The target was a Rieske domain-containing protein from Alphaproteobacteria, and the binder was a nanobody of 125 residues.

The target sequence: MEERKEMTWKLIEGADNVLENDMKEFEVDGVGILIARNATGYFAYPALCPHMEAQLAFGTCDGKLITCMQHLWQWDMETGDPVGMAEEPIKTYRTKHENGQVYIWFEEELKYAYMEE

The starting nanobody: QVQLVETGGGLVQTGGSLRLSCKASGRTDSIIQMGWFRQAPGKERDFVAKIFFIGDIPTYADSVKGRFTISRDNASNMVYLLMNNLKPEDTAVYYCAAKVIERLPGGKEIPDRYWGQGTQVTVSS

Folding the sequences together gives this model.
Amino acid sequence: MEERKEMTWKLIEGADNVLENDMKEFEVDGVGILIARNATGYFAYPALCPHMEAQLAFGTCDGKLITCMQHLWQWDMETGDPVGMAEEPIKTYRTKHENGQVYIWFEEELKYAYMEE
Amino acid sequence: QVQLVETGGGLVQTGGSLRLSCKASGRTDSIIQMGWFRQAPGKERDFVAKIFFIGDIPTYADSVKGRFTISRDNASNMVYLLMNNLKPEDTAVYYCAAKVIERLPGGKEIPDRYWGQGTQVTVSS
Repeated sequence: MEERKEMTWKLIEGADNVLENDMKEFEVDGVGILIARNATGYFAYPALCPHMEAQLAFGTCDGKLITCMQHLWQWDMETGDPVGMAEEPIKTYRTKHENGQVYIWFEEELKYAYMEE
Repeated sequence: QVQLVETGGGLVQTGGSLRLSCKASGRTDSIIQMGWFRQAPGKERDFVAKIFFIGDIPTYADSVKGRFTISRDNASNMVYLLMNNLKPEDTAVYYCAAKVIERLPGGKEIPDRYWGQGTQVTVSS
């Protein structure tokens, strides 16, 4: 049980270097993960937009909202709730920041409906 | 490639104003965001302000809201930071940064970031 929990928390090398009010895409076990940072901590999402196949890393975050560059859909950075024009929530991975390192709880890729066949 | 050059730094008294400029050159059509970070001696590089080119969306650090204004001029590839009501704690090296879309072989696109060399701002008591 303890070993299984430890293997589920995945270190994201370099994520601790993401600047405040910024975001960057990383890869965990071949899966794209977006790490965003604000004054309260680090947040993790699937790399692709909930709306369509667009990389969120080309968008922007302001510490409260994540904005996708394609149609300017927005989400609450901490809750994942849609804001304004967005019609679906953004999915989130659990994160922790320990000993200067950023981890996500990763069992499997979180996918949106358009990604399923 | 993208190159960034900052100008407009200097020495100013508390309560004074400065306007920083950042000129981008090179593949400027690939830039999607520009902004400013600052670093005081012995401290980490801190976010100051940025402008996302899609929709011209500005973002400010809480410590500068209401005092600093970021703007851009598309025609000249310039981004400006107007700094009003300066305080001694604003003393730092200010770095311009740009986020760009890089195209890799095979047509894949990735974001990349470029930095300027920095310009010193010193606010005296």

Residues are numbered sequentially along each chain, not by an antibody scheme. Every structure and every effect on binding described here came from computation, not from experiment.

The site on the target drew on L19 to M23, Q55, A57 to D62, M69 and L72. In the starting model, the binder's I32, F52, I101, E109 and P111 gathered around the ring of target F58. Binder Q33, K50 and K99 supplied hydrogen bonds, and R113 formed a salt bridge with target D22. The nanobody's framework took part too, resting against target L19 and N21.

## Round 1: E109L

Per the model, E109L probably left recognition of the target intact. This glutamate in the binder's CDR3 lay against target F58, and leucine did the same, which suggests that the contact did not need the charge. The starting design remained the running best.

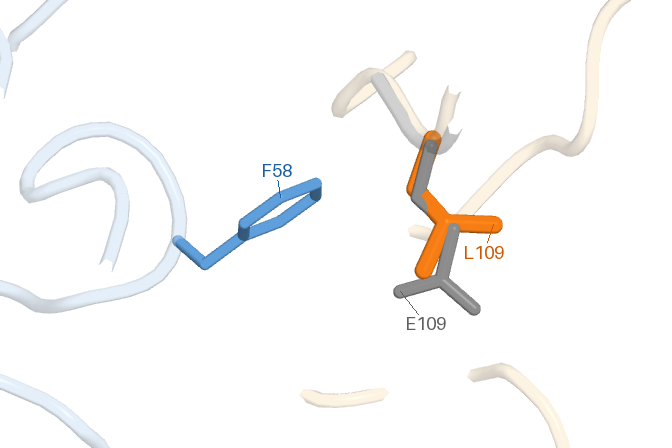
Binder edit E109L beside target F58, with the old side chain in gray, the new one in orange and the target in blue. Each close-up shows one of several predicted models, with close polar atoms joined by dashes; the text counts only contacts that most of the models share.

## Round 2: F52V

The F52V variant was predicted to bind the target far worse, and was dropped. In CDR2, the phenylalanine had spread across target F58, G59, T60 and M69. Valine reached only T60 and M69. It was still hydrophobic, but apparently too small to cover the same surface.

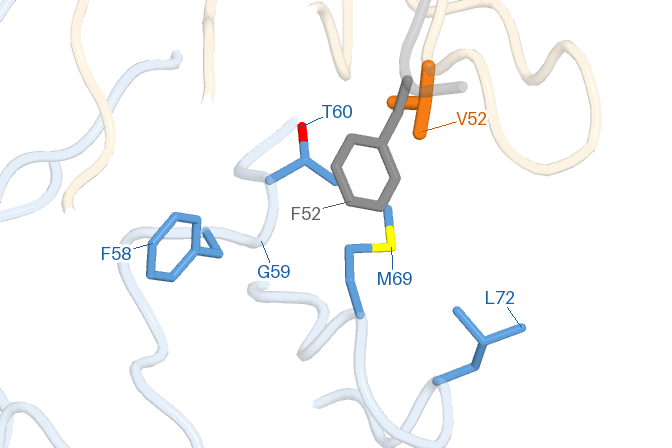
Binder edit F52V with target F58, G59, T60, M69 and L72.

## Round 3: P111R

The P111R variant was, by computation, a far worse binder than the running best. The CDR3 proline had rested on target F58. With arginine, the model could not place the nanobody reliably, so there were no new contacts to read. A long, charged side chain may have been hard to accommodate there.

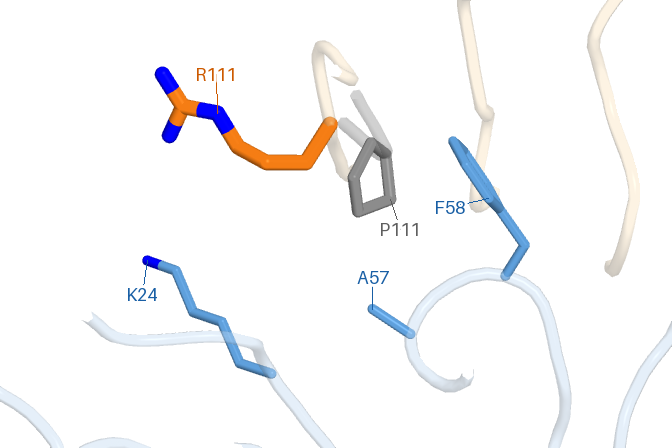
Binder edit P111R, laid onto the earlier design's pose, with target K24, A57 and F58.

## Round 4: Q33E

When Q33E was assessed, the variant was predicted to bind more strongly than the running best. The CDR1 glutamine had formed a hydrogen bond with target T60, and glutamate kept it while bringing a negative charge close to target D22. Like charges repel, so the contacts alone did not explain the gain. One possibility is that the carboxylate accepted a stronger hydrogen bond. Q33E was carried forward.

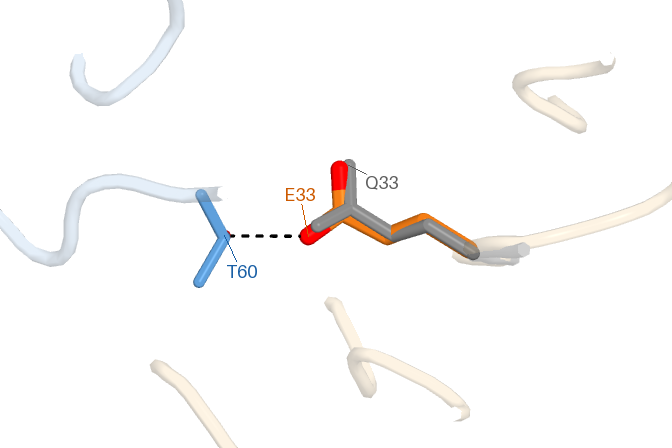
Binder edit Q33E with target T60.

## Round 5: E109L

According to the model, E109L, now made alongside Q33E, probably left recognition about where it was. Either side chain again leaned on target F58, so the new charge in CDR1 seemed not to have altered what this CDR3 position tolerated. The glutamate stayed.

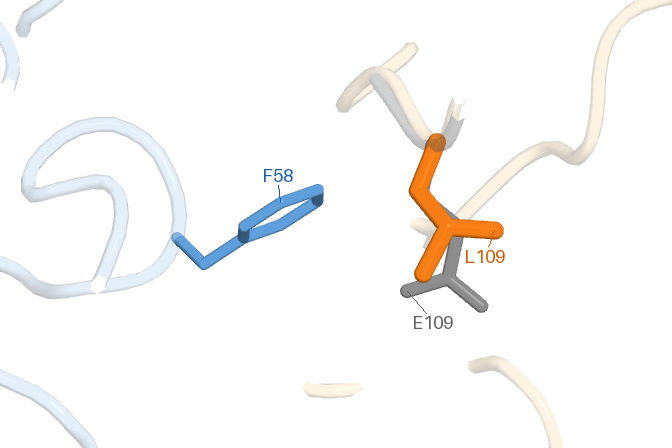
Binder edit E109L with target F58.

## Round 6: F52R

The F52R variant was expected to bind far worse than the running best. Where phenylalanine had covered target F58, G59, T60 and M69, arginine yielded no trustworthy arrangement of the complex. Its charge plausibly suited this largely nonpolar patch poorly, though there were no contacts to confirm that.

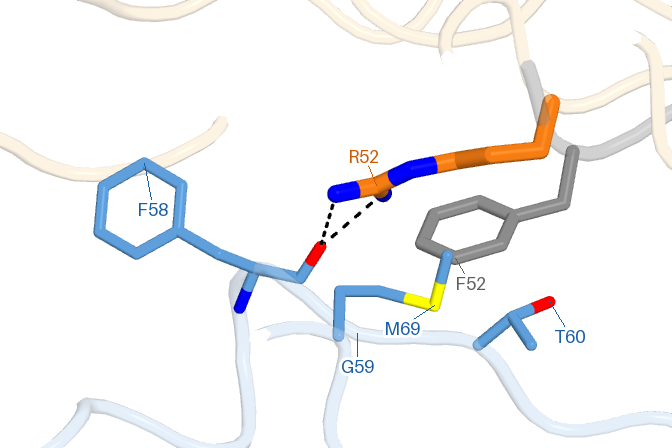
Binder edit F52R with target F58, G59, T60 and M69.

## Round 7: F52N

Against this target, F52N gave a much poorer predicted binder than the running best. Of the patch beneath the phenylalanine ring, the small, polar asparagine touched only target T60. A salt bridge appeared elsewhere, between binder K99 and target D22, but evidently could not make up for the lost packing.

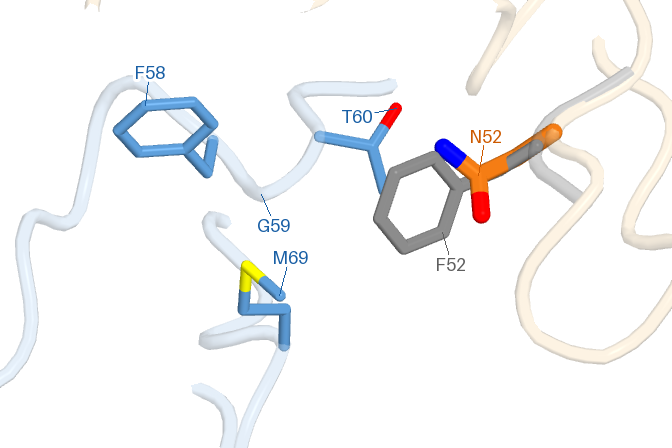
Binder edit F52N with target F58, G59, T60 and M69.

## Round 8: I110R

With I110R, computed binding was about as strong as that of the running best. This CDR3 isoleucine only grazed target F58, as did the arginine. So slight a contact probably explains why a large change in chemistry mattered little. The edit was not kept.

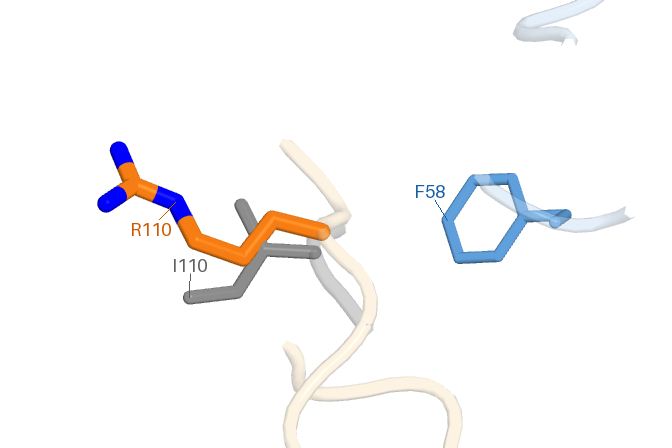
Binder edit I110R with target F58.

## Round 9: K50S

Per the model, K50S severely impaired recognition of the target. The CDR2 lysine had hydrogen-bonded to target T60 and to the backbone of N21 and C61, tying together two stretches of the site. Serine, presumably too short to reach, made no lasting contact. A new salt bridge between binder E44 and target R37 did not rescue the variant.

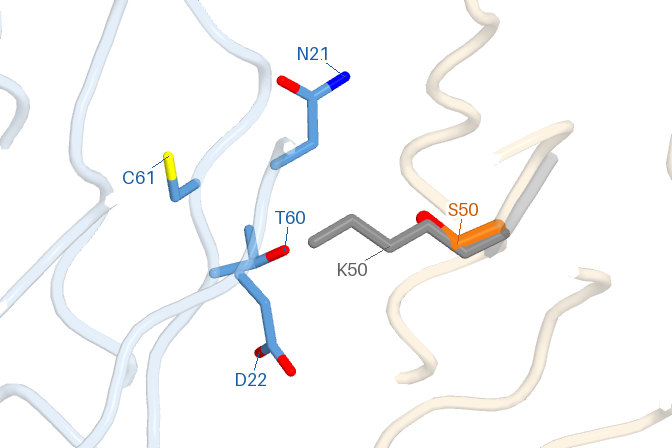
Binder edit K50S with target N21, D22, T60 and C61.

## Round 10: I101T

The I101T variant and the running best were predicted to bind about equally. Threonine preserved this CDR3 isoleucine's contact with target F58. Both residues branch at the beta carbon, and the smaller, more polar one apparently still offered the ring enough surface. Isoleucine was retained.

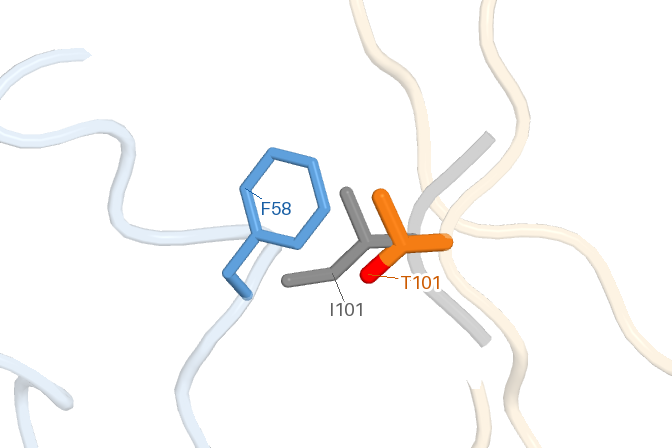
Binder edit I101T with target F58.

## Round 11: I110E

As modelled, the I110E variant was about as good a binder as the running best, and did not replace it. Glutamate, like isoleucine, merely brushed target F58. Both a positive and a negative charge had now been tolerated here, as one would expect at the edge of an interface.

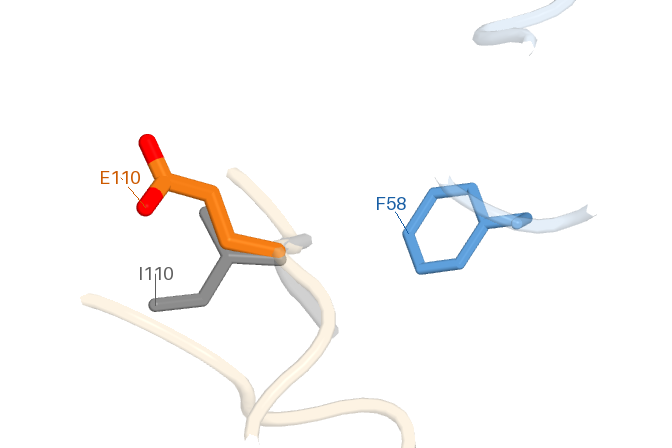
Binder edit I110E with target F58.

## Round 12: K99Y

For K99Y, the prediction was of far weaker binding than the running best. The CDR3 lysine had hydrogen-bonded to the backbone of target A57 and G59. Tyrosine lost those bonds and made only glancing contact with target D22. A flexible lysine can present its ammonium group to several carbonyls at once, which a rigid ring with a single hydroxyl probably could not imitate.

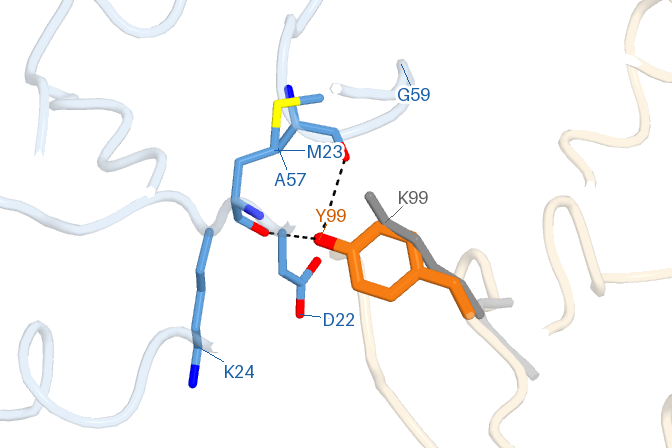
Binder edit K99Y with target D22, M23, K24, A57 and G59.

## Round 13: E33R

The model indicated that E33R greatly impaired recognition. Glutamate had held a hydrogen bond to target T60, whereas the arginine variant settled into no dependable binding position. A positive charge near target D22 might have looked attractive, but arginine is also bulkier and cannot accept a hydrogen bond through its side chain. Without a reliable structure, the cause remained a guess.

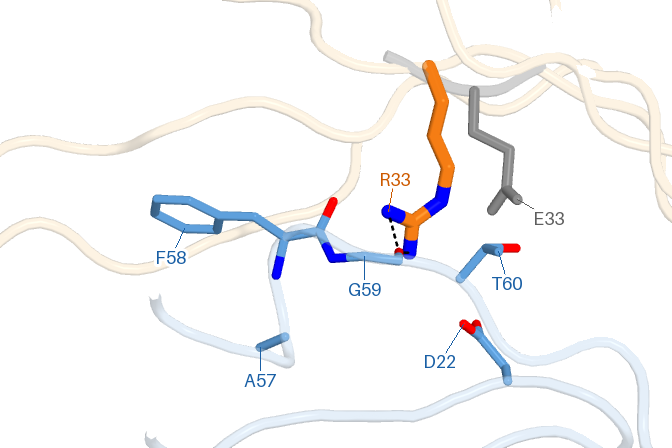
Binder edit E33R with target D22, A57, F58, G59 and T60.

## Round 14: E109D

The E109D variant was expected to bind about as well as the running best. The shorter aspartate stayed against target F58, and a backbone hydrogen bond to target Q55 appeared. That extra contact brought no clear benefit, and the edit was set aside.

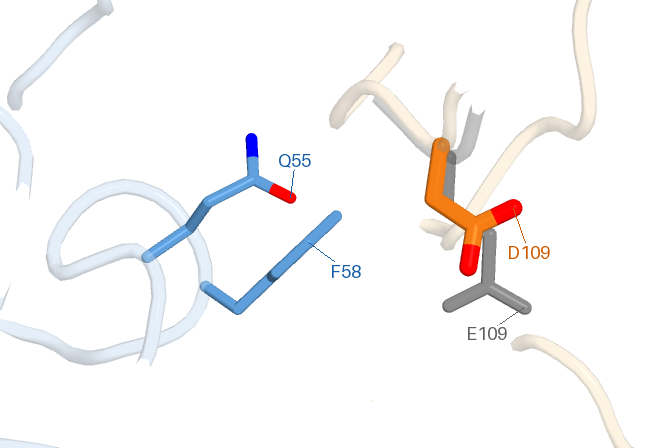
Binder edit E109D with target Q55 and F58.

## Round 15: F52L

The F52L variant was a far worse predicted binder than the running best. Leucine held on to target T60 but lost F58, G59 and M69, while binder E44 gained a salt bridge with target R37. Since even this sizeable hydrophobic residue fell short, the broad, flat shape of phenylalanine seemed to be what mattered.

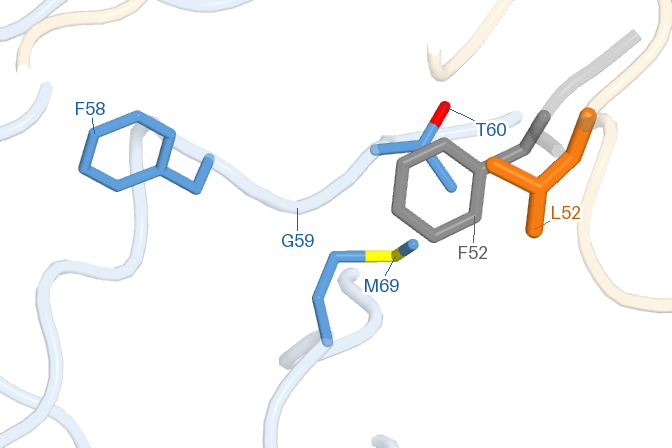
Binder edit F52L with target F58, G59, T60 and M69.

## Round 16: I110V

When I110V was assessed, its modelled binding roughly matched that of the running best, which stayed unchanged. Valine, one carbon smaller, skimmed target F58 just as isoleucine had. There appeared to be little packing here to lose.

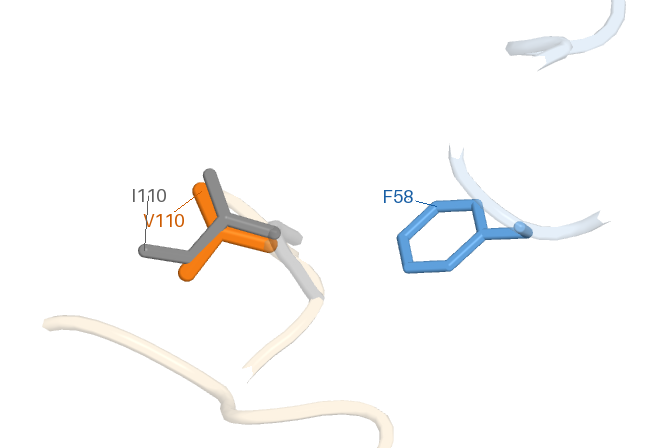
Binder edit I110V with target F58.

## Round 17: P111A

Per the model, P111A probably enhanced recognition of the target. In the running best, the proline sat against target A57 and F58, and alanine kept only F58. Elsewhere, however, binder K99 gained a salt bridge with target D22, and binder E109 a backbone hydrogen bond to target Q55.

Removing proline's constraint without adding bulk may have let CDR3 settle more favorably. Similar contacts had appeared separately in earlier rounds without an improvement, so neither could be given the credit outright. P111A was carried forward.

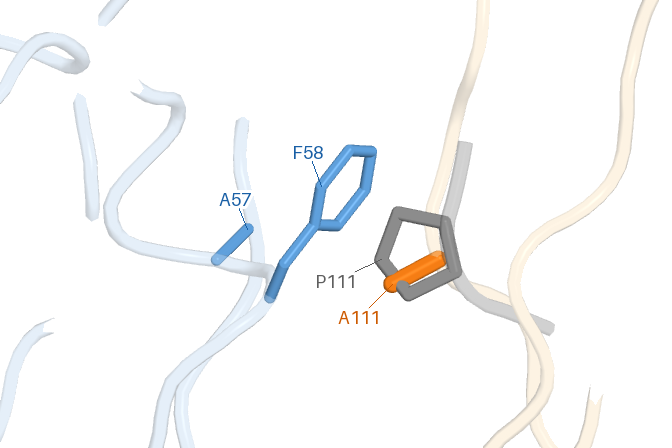
Binder edit P111A with target A57 and F58.

## Round 18: E33L

The E33L variant was predicted to bind worse than the running best, and was not kept. Leucine removed the like charge near target D22, but gave up the hydrogen bond to T60 and only lightly touched G59 and T60. Binder K99 traded its bond to the backbone of target A57 for one to that of M23, and binder I57 came against target L72. The polar contact at position 33 seemed to be worth more than relief from the repulsion.

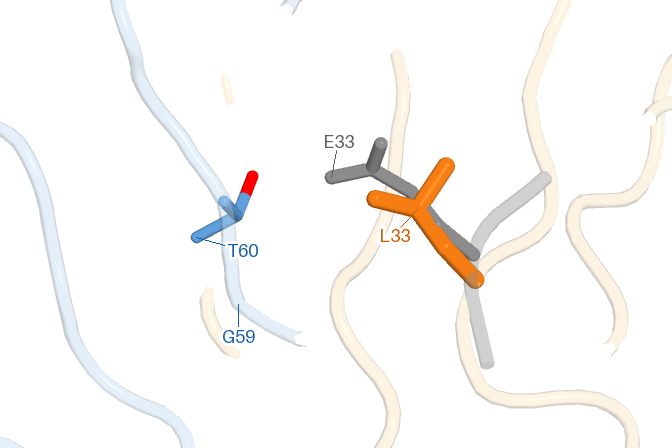
Binder edit E33L with target G59 and T60.

## The resulting design

The best design overall carried Q33E and P111A. It was predicted to bind far better than the starting nanobody, and its interface was modelled with confidence.

Its sequence: QVQLVETGGGLVQTGGSLRLSCKASGRTDSIIEMGWFRQAPGKERDFVAKIFFIGDIPTYADSVKGRFTISRDNASNMVYLLMNNLKPEDTAVYYCAAKVIERLPGGKEIADRYWGQGTQVTVSS

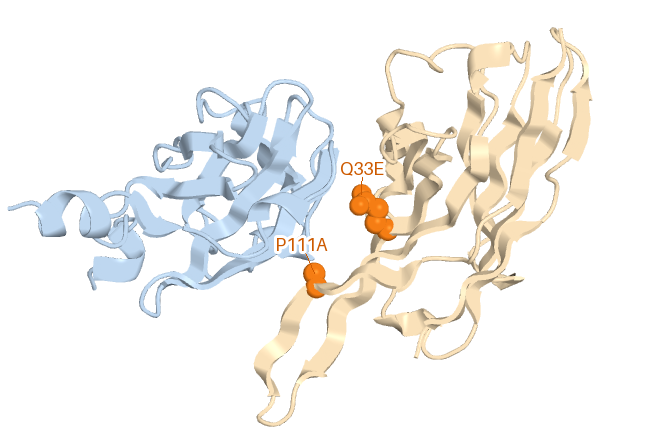
The whole final complex, with the target in pale blue, the binder in pale orange and the side chains changed by Q33E and P111A as orange spheres.

So what did this target want from a binder? The predictions favored keeping three binder residues above all: F52, an aromatic ring lying across target F58, G59, T60 and M69, and K50 and K99, long hydrogen-bond donors reaching the target's backbone. The case was fullest for F52, where aliphatic, polar and charged replacements all fared far worse, while each lysine was tested with only one substitute.

At binder position 33, the predictions favored glutamate, hydrogen-bonded to target T60 despite the nearby D22. At position 111 they favored a small alanine against target F58. Binder positions 101, 109 and 110 tolerated every edit tried and gained from none. Other contacting residues, including binder I54, R113 and those of the framework, were never edited, so their importance remained open. The things to avoid, as the model saw it, were losing the ring at 52, giving up the lysines' hydrogen bonds, making position 33 nonpolar, and placing arginine at 33, 52 or 111.